Client: Which surface of the antitoxin PezA does this nanobody cover?

The target is: MLASTSFLPDTLMAPADRAFYEQLGQRIAEHRKARGITQVELAKTLGIAQQTLAHYEGGTVRIAVATLTVVAKALDVAMEDLLGSASAKTAGKRGPAPKLQRQLELVSQLPKAKQRLITEVLDSMLAQAGR

The starting nanobody is: QVQLQESGGGLVQPGGSLRLSCAASGFTFSDKNMYWVRQAPEKGLEWVSTIRKDGNSKYYKESVKGRFTVSRDNAKNTLYLQMNSLKPEDAAQYYCATDPKGDRGLSYFYRGQGTQVTVSS

Predicted starting complex, target first:
């Protein structure tokens, strides 16, 4: 006999969270494709099943922060490239500012809810790197 | 010496088509993934397409998917890009490229002199 607790699959991820993870997964997939790496190859590098990576790229499953840092390292990209800083500004400067600095400026301009989400991700990564 | 020579660019109207070619020499072409990248005036290099060495896995930037087709002929050491339904935003210098070391990502790759694609508006 199953426990009386029911679950509602449609409530596992709020629509705003789903959009975030769909965009994140799309960026992971694009960076992987730009390097000519298959899902099988990247999943092997990450130590996960190919089907798990497919779910991350499709945005159907949340990706743990620790896993995301390994993904960024495997793809040789900055975390902000995966998080999708909306750098739509046309900067006329000589040479771009360091990518991290530009993305922090963009994060500060986001709605507070999105800033909190990104900050939680960053705080977790910094706590792990500090150890 | 790695040598890549792009050709097939030109002026087309929106909606038109072009077929780019890249003749390669100086390396074992069949062992390398090949790439198309482009650069519009006053912009950085932009990845367009990848074809893996076996010719079966092809990847495209989302904005060109369905319009561009990458292919390769390993017997002729030649890479191709068929570009259909061209848009003004596709206008750029197009380069074929390869990564001679295969490590440390795409920051390090050889490319040719490029071929200009112009789309009149």

Consultant: It covers the end of a PezA helix, Glu30 to Arg35, the following loop through Thr38, and Glu41 in the next helix. Numbering is sequential along each chain. All structures and binding effects here are computed predictions, not measurements.

Client: What does R52A with G105Y do? The binder's Arg52, in CDR2, hydrogen-bonds to PezA's Gly36 backbone, rests against Thr38 and forms a salt bridge with Glu41. Gly105, in CDR3, grazes PezA's Arg35.

Consultant: Predicted affinity decreases sharply, and no reliable binding mode emerges. Losing the arginine's interactions is a plausible cause, though either mutation could contribute.

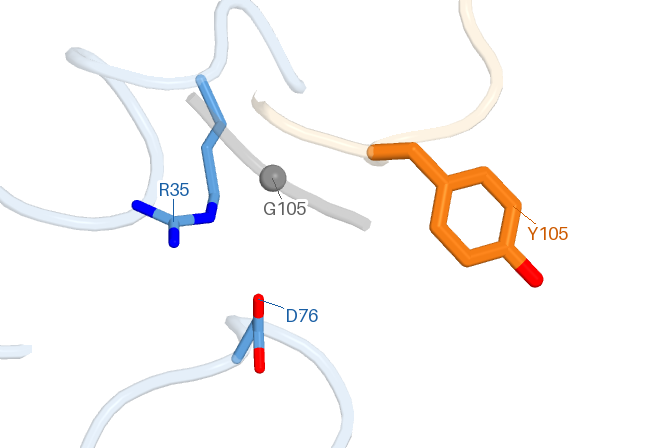
G105Y on the earlier pose near PezA's Arg35 and Asp76, with the old side chain gray, the new orange and target residues blue. The close-ups each come from a single predicted structure, whose polar contacts are dashed; a bond that most other predictions lack is treated as absent in the text.

Client: And R52W alone, replacing the same arginine?

Consultant: It is computed to be very unfavorable, with no dependable pose. Tryptophan offers bulk but no charge to pair with PezA's Glu41, which probably matters.

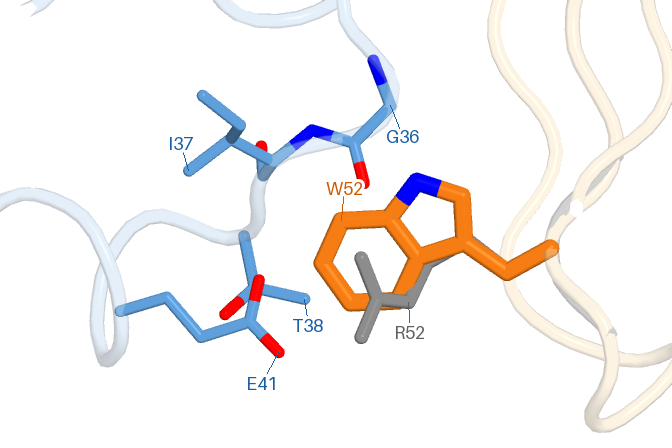
R52W on the earlier pose, beside PezA's Gly36, Thr38 and Glu41.

Client: What about P100L with G102N? Neither CDR3 residue steadily touches the target.

Consultant: This mutant is expected to be a much weaker binder, and its placement is uncertain. Contacts don't explain that; proline and glycine may help shape the loop.

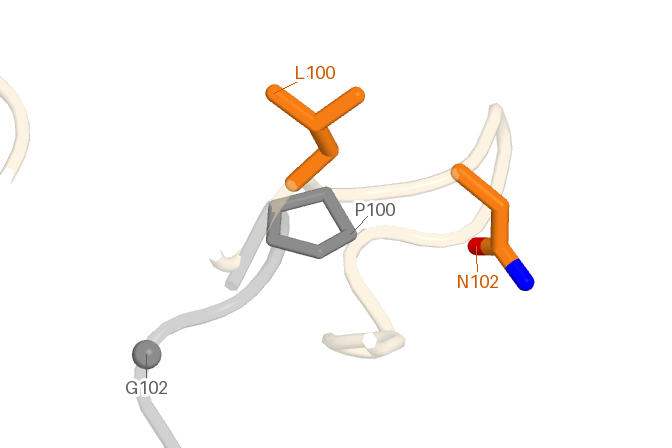
P100L and G102N on the earlier pose, with no target residue close enough to draw.

Client: Suppose R52Y comes with Y59W? Tyr59, in CDR2 like Arg52, lies against PezA's Lys33 and Gly36.

Consultant: The pair is far inferior by the score and yields no trustworthy complex. Lost charge or crowding by the rings could be responsible.

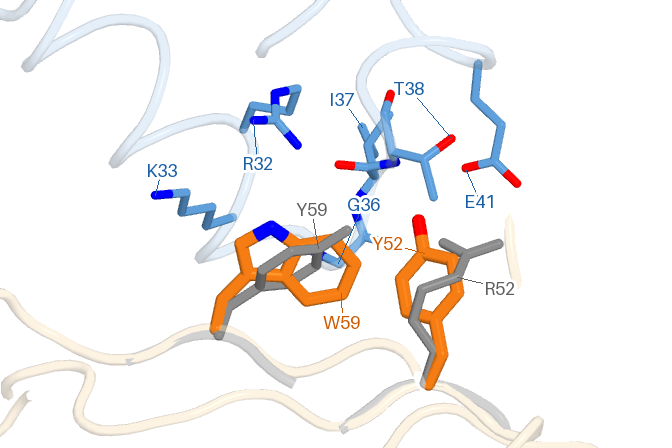
R52Y and Y59W on the earlier pose, near PezA's Lys33, Gly36 and Glu41.

Client: How about Y59P with G105E, changing that tyrosine and the glycine near PezA's Arg35?

Consultant: Predicted affinity falls steeply, leaving no clear pose. Proline removes the aromatic surface and may distort the strand, but its effect isn't isolated.

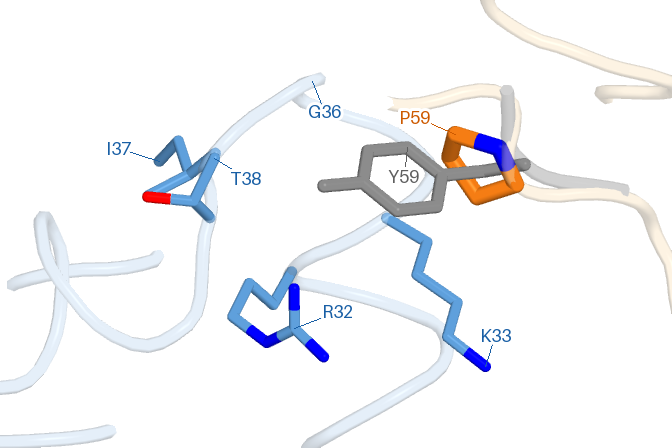
Y59P on the earlier pose, near PezA's Lys33 and Gly36.

Client: And R52Y by itself, at the salt bridge to PezA's Glu41?

Consultant: It is computed to be strongly unfavorable, again without a settled pose. A hydroxyl apparently cannot stand in for arginine's charged tip.

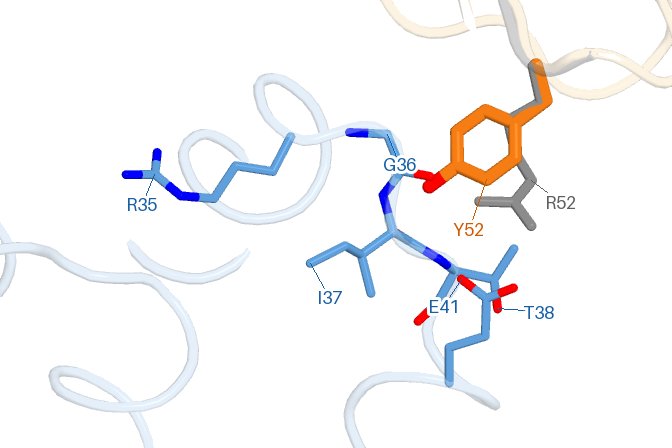
R52Y on the earlier pose, facing PezA's Gly36, Thr38 and Glu41.

Client: What happens with D103Y and F109Q? Both CDR3 positions lack steady target contact.

Consultant: Predicted affinity increases greatly, so this becomes the best design so far and both mutations carry forward. The binder shifts: its Tyr103 leans on PezA's Arg35, its Tyr35 loses a hydrogen bond to that residue's backbone, and its Gln109 makes no lasting contact. The new packing, or removing a negative charge near PezA's Asp76 and Asp81, may help, but neither mutation can take sole credit.

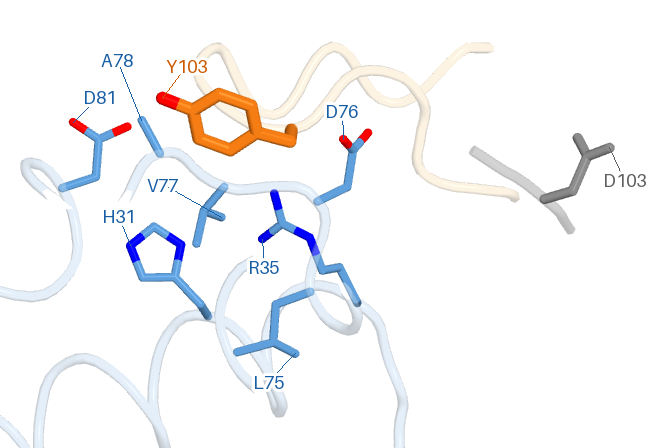
D103Y, with the old binder on the new pose, near PezA's Arg35, Asp76 and Asp81.

Client: How does R52Y fare in this design, where the arginine keeps its three partners?

Consultant: It is expected to be a far weaker binder. The pose is different, with Tyr52 touching PezA's Lys33 and hydrogen-bonding to its backbone, seemingly a poor trade for the loop contacts and salt bridge.

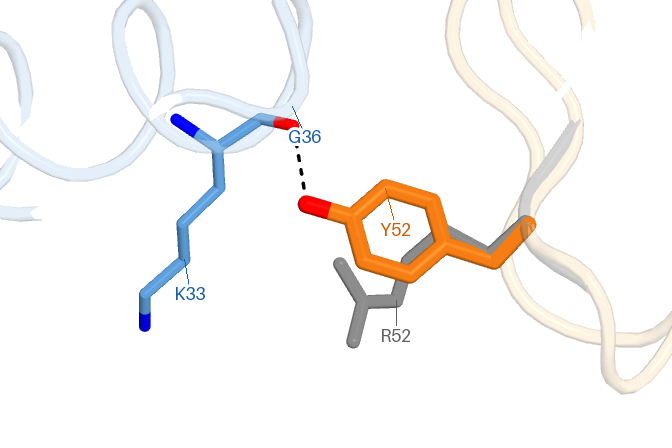
R52Y, with the old binder on the new pose, beside PezA's Lys33 and Gly36.

Client: And Y35S? This CDR1 tyrosine now only brushes PezA's Ala34, Arg35 and Gly36.

Consultant: Predicted affinity is essentially unchanged, and the tyrosine stays. Serine skims PezA's Ala34 in a shifted pose, and the binder's Thr50 loses its hydrogen bond. The ring seems to contribute little in this design.

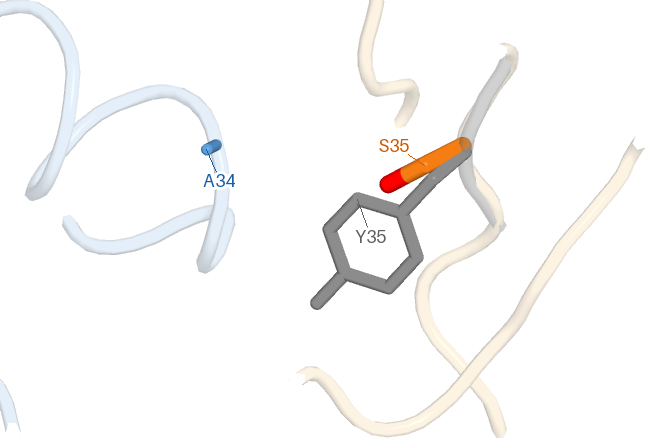
Y35S, with the old binder on the new pose, beside PezA's Ala34.

Client: What about R104K with L106D? In CDR3, Arg104 lightly touches PezA's Ala78 and Asp81, while Leu106 sits against its Ala34.

Consultant: The mutant is inferior by the score. The binder shifts, and neither new residue holds a contact. Lost hydrophobic packing or lysine's shorter reach might account for it.

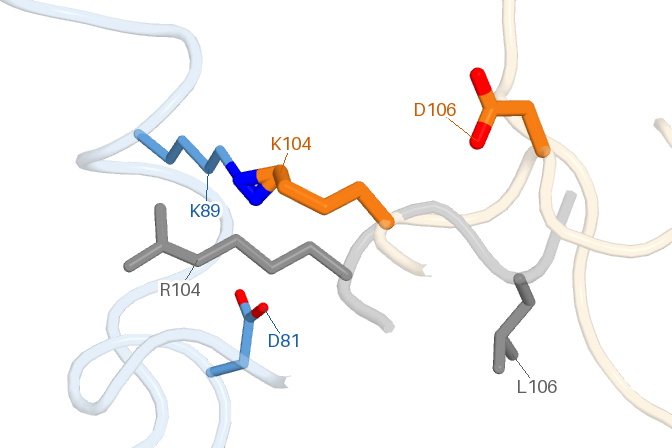
R104K and L106D, with the old binder on the new pose, near PezA's Asp81 and Lys89.

Client: And Y59K, where the ring rests on PezA's Lys33?

Consultant: Predicted affinity decreases greatly, with no convincing pose. Lysine probably gives up the packing while bringing a positive charge toward PezA's Arg32 and Lys33.

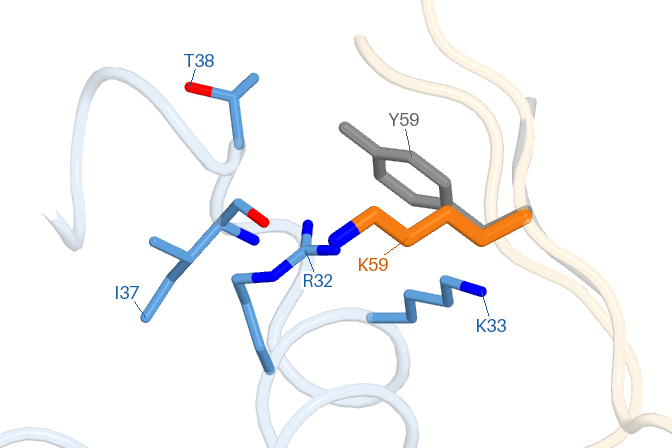
Y59K on the earlier pose, near PezA's Arg32 and Lys33.

Client: How about R52N with G102R, changing the salt-bridging arginine and a CDR3 glycine without steady contact?

Consultant: That is computed to be highly unfavorable. The pose shifts, and neither replacement engages PezA consistently. An arginine elsewhere apparently doesn't make up for losing this one.

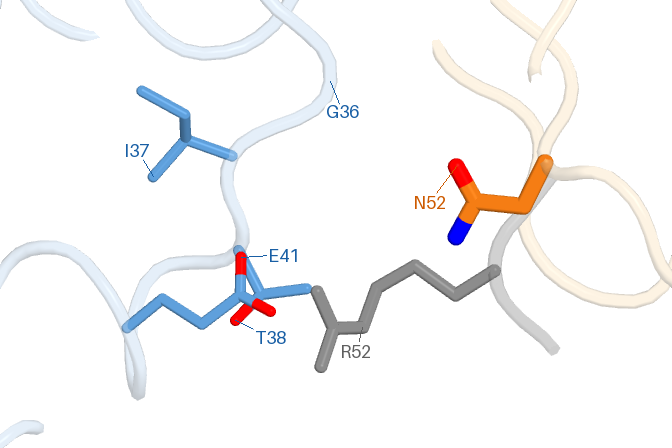
R52N beside PezA's Gly36, Thr38 and Glu41.

Client: What does T50Q do? Thr50, in CDR2, hydrogen-bonds to PezA's Lys33 backbone.

Consultant: A much weaker binder is expected, and its position is unresolved. Glutamine may be too long for this spot. Crowding seems likelier than the missing bond alone, since Y35S loses that bond at no evident cost.

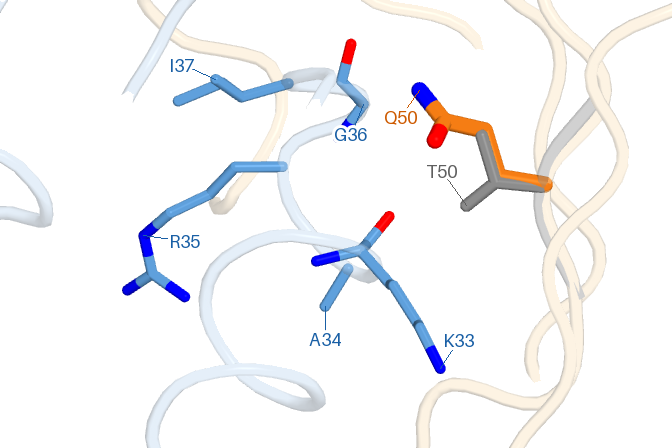
T50Q on the earlier pose, near PezA's Lys33 to Ile37.

Client: And Y103S with L106D, replacing the residues against PezA's Arg35 and Ala34?

Consultant: It is about level by the score and isn't kept. The binder shifts, its Ser103 grazing PezA's Arg35 and Asp76 and its Asp106 holding no contact. Its Tyr35 now presses on PezA's Ala34 and regains the Arg35 backbone bond, which may compensate. Neither replaced side chain looks indispensable.

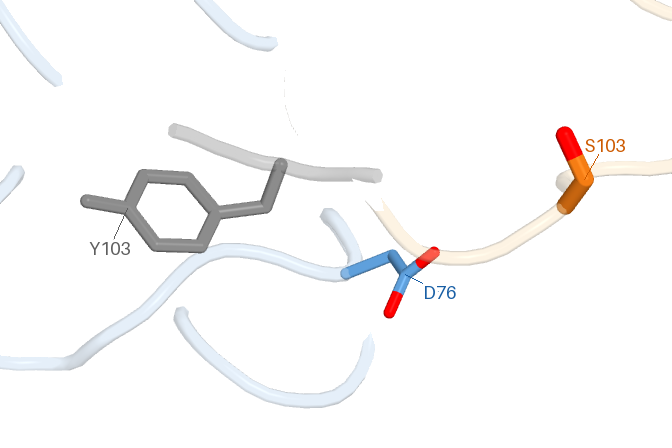
Y103S, with the old binder on the new pose, near PezA's Asp76.

Client: What about S57T, at a CDR2 serine with no steady target contact?

Consultant: It is computed to be strongly favorable and joins the best design so far. Thr57 makes no steady contact either, but the pose shifts so that the binder's Tyr35 nestles against PezA's Ala34 and Gly36 and bonds to the Arg35 backbone. The branched threonine may stiffen CDR2, acting indirectly.

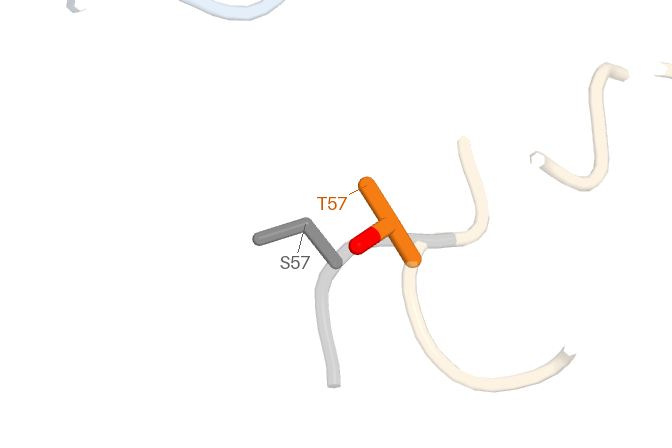
S57T, with no target residue close enough to draw.

Client: And Y59H, at the tyrosine lying on PezA's Lys33?

Consultant: Predicted affinity decreases. Histidine touches PezA's Lys33 and Gly36 in a shifted pose. The binder's Thr50 gains a bond to the Ala34 backbone and its Arg52 packs against Gly36, but its Tyr35 loses its backbone bond and its packing with Ala34 and Arg35. Those losses may outweigh the gains.

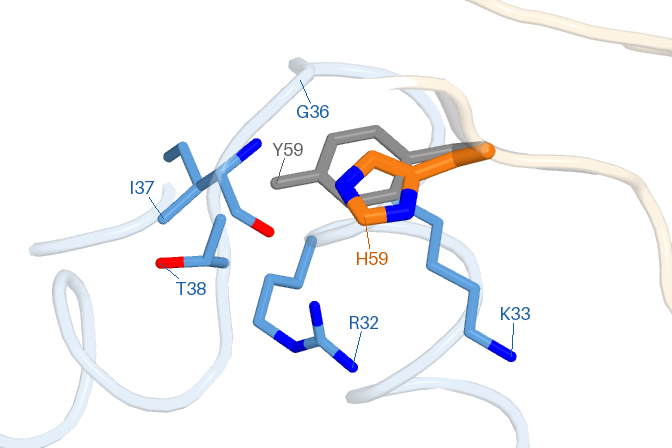
Y59H, with the old binder on the new pose, near PezA's Lys33 and Gly36.

Client: How about R52W with Y103D? The binder's Arg52 retains its three partners, while its Tyr103 now just brushes PezA's Asp76.

Consultant: This is far inferior by the score, with no credible pose. That matches R52W alone, so the aspartate's share is unknown.

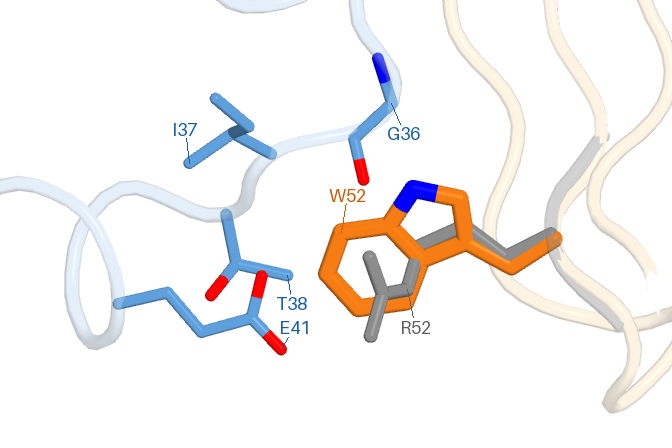
R52W on the earlier pose, near PezA's Gly36, Thr38 and Glu41.

Client: Which design is best overall?

Consultant: The one carrying S57T, D103Y and F109Q, expected to bind far more strongly than the start.

Its sequence is: QVQLQESGGGLVQPGGSLRLSCAASGFTFSDKNMYWVRQAPEKGLEWVSTIRKDGNTKYYKESVKGRFTVSRDNAKNTLYLQMNSLKPEDAAQYYCATDPKGYRGLSYQYRGQGTQVTVSS

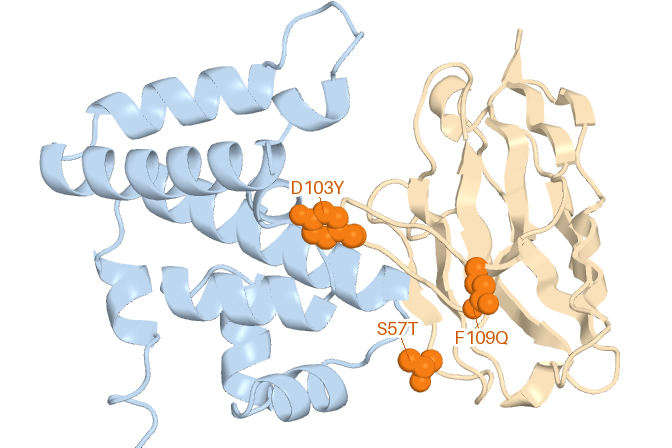
The whole final complex, with PezA pale blue, the binder pale orange and side chains that differ from the start as orange spheres.

Client: So what does PezA want from a binder?

Consultant: The predictions favor hydrogen bonds to the exposed backbone at its helix end: binder Thr50 to Lys33, Tyr108 to Ala34, Tyr35 to Arg35 and Arg52 to Gly36. Positive charges meet the flanking glutamates, binder Arg52 with Glu41 and Lys61 with Glu30. Rings supply packing, with binder Trp47 over Glu30, Lys33 and Ala34, Tyr59 on Lys33 and Pro100 on Arg35. Trp47, Lys61 and Tyr108 are never varied, so their roles rest on the modelled structure.

The clearest predicted preferences in the binder are arginine at 52, tyrosine at 59 and compact threonines at 50 and 57. Tyr103 and Gln109 are favored as a pair, though positions 35 and 103 tolerate serine in some settings. The predictions argue against removing the charge at 52, lengthening residue 50, putting lysine at 59, or replacing Pro100 and Gly102 together.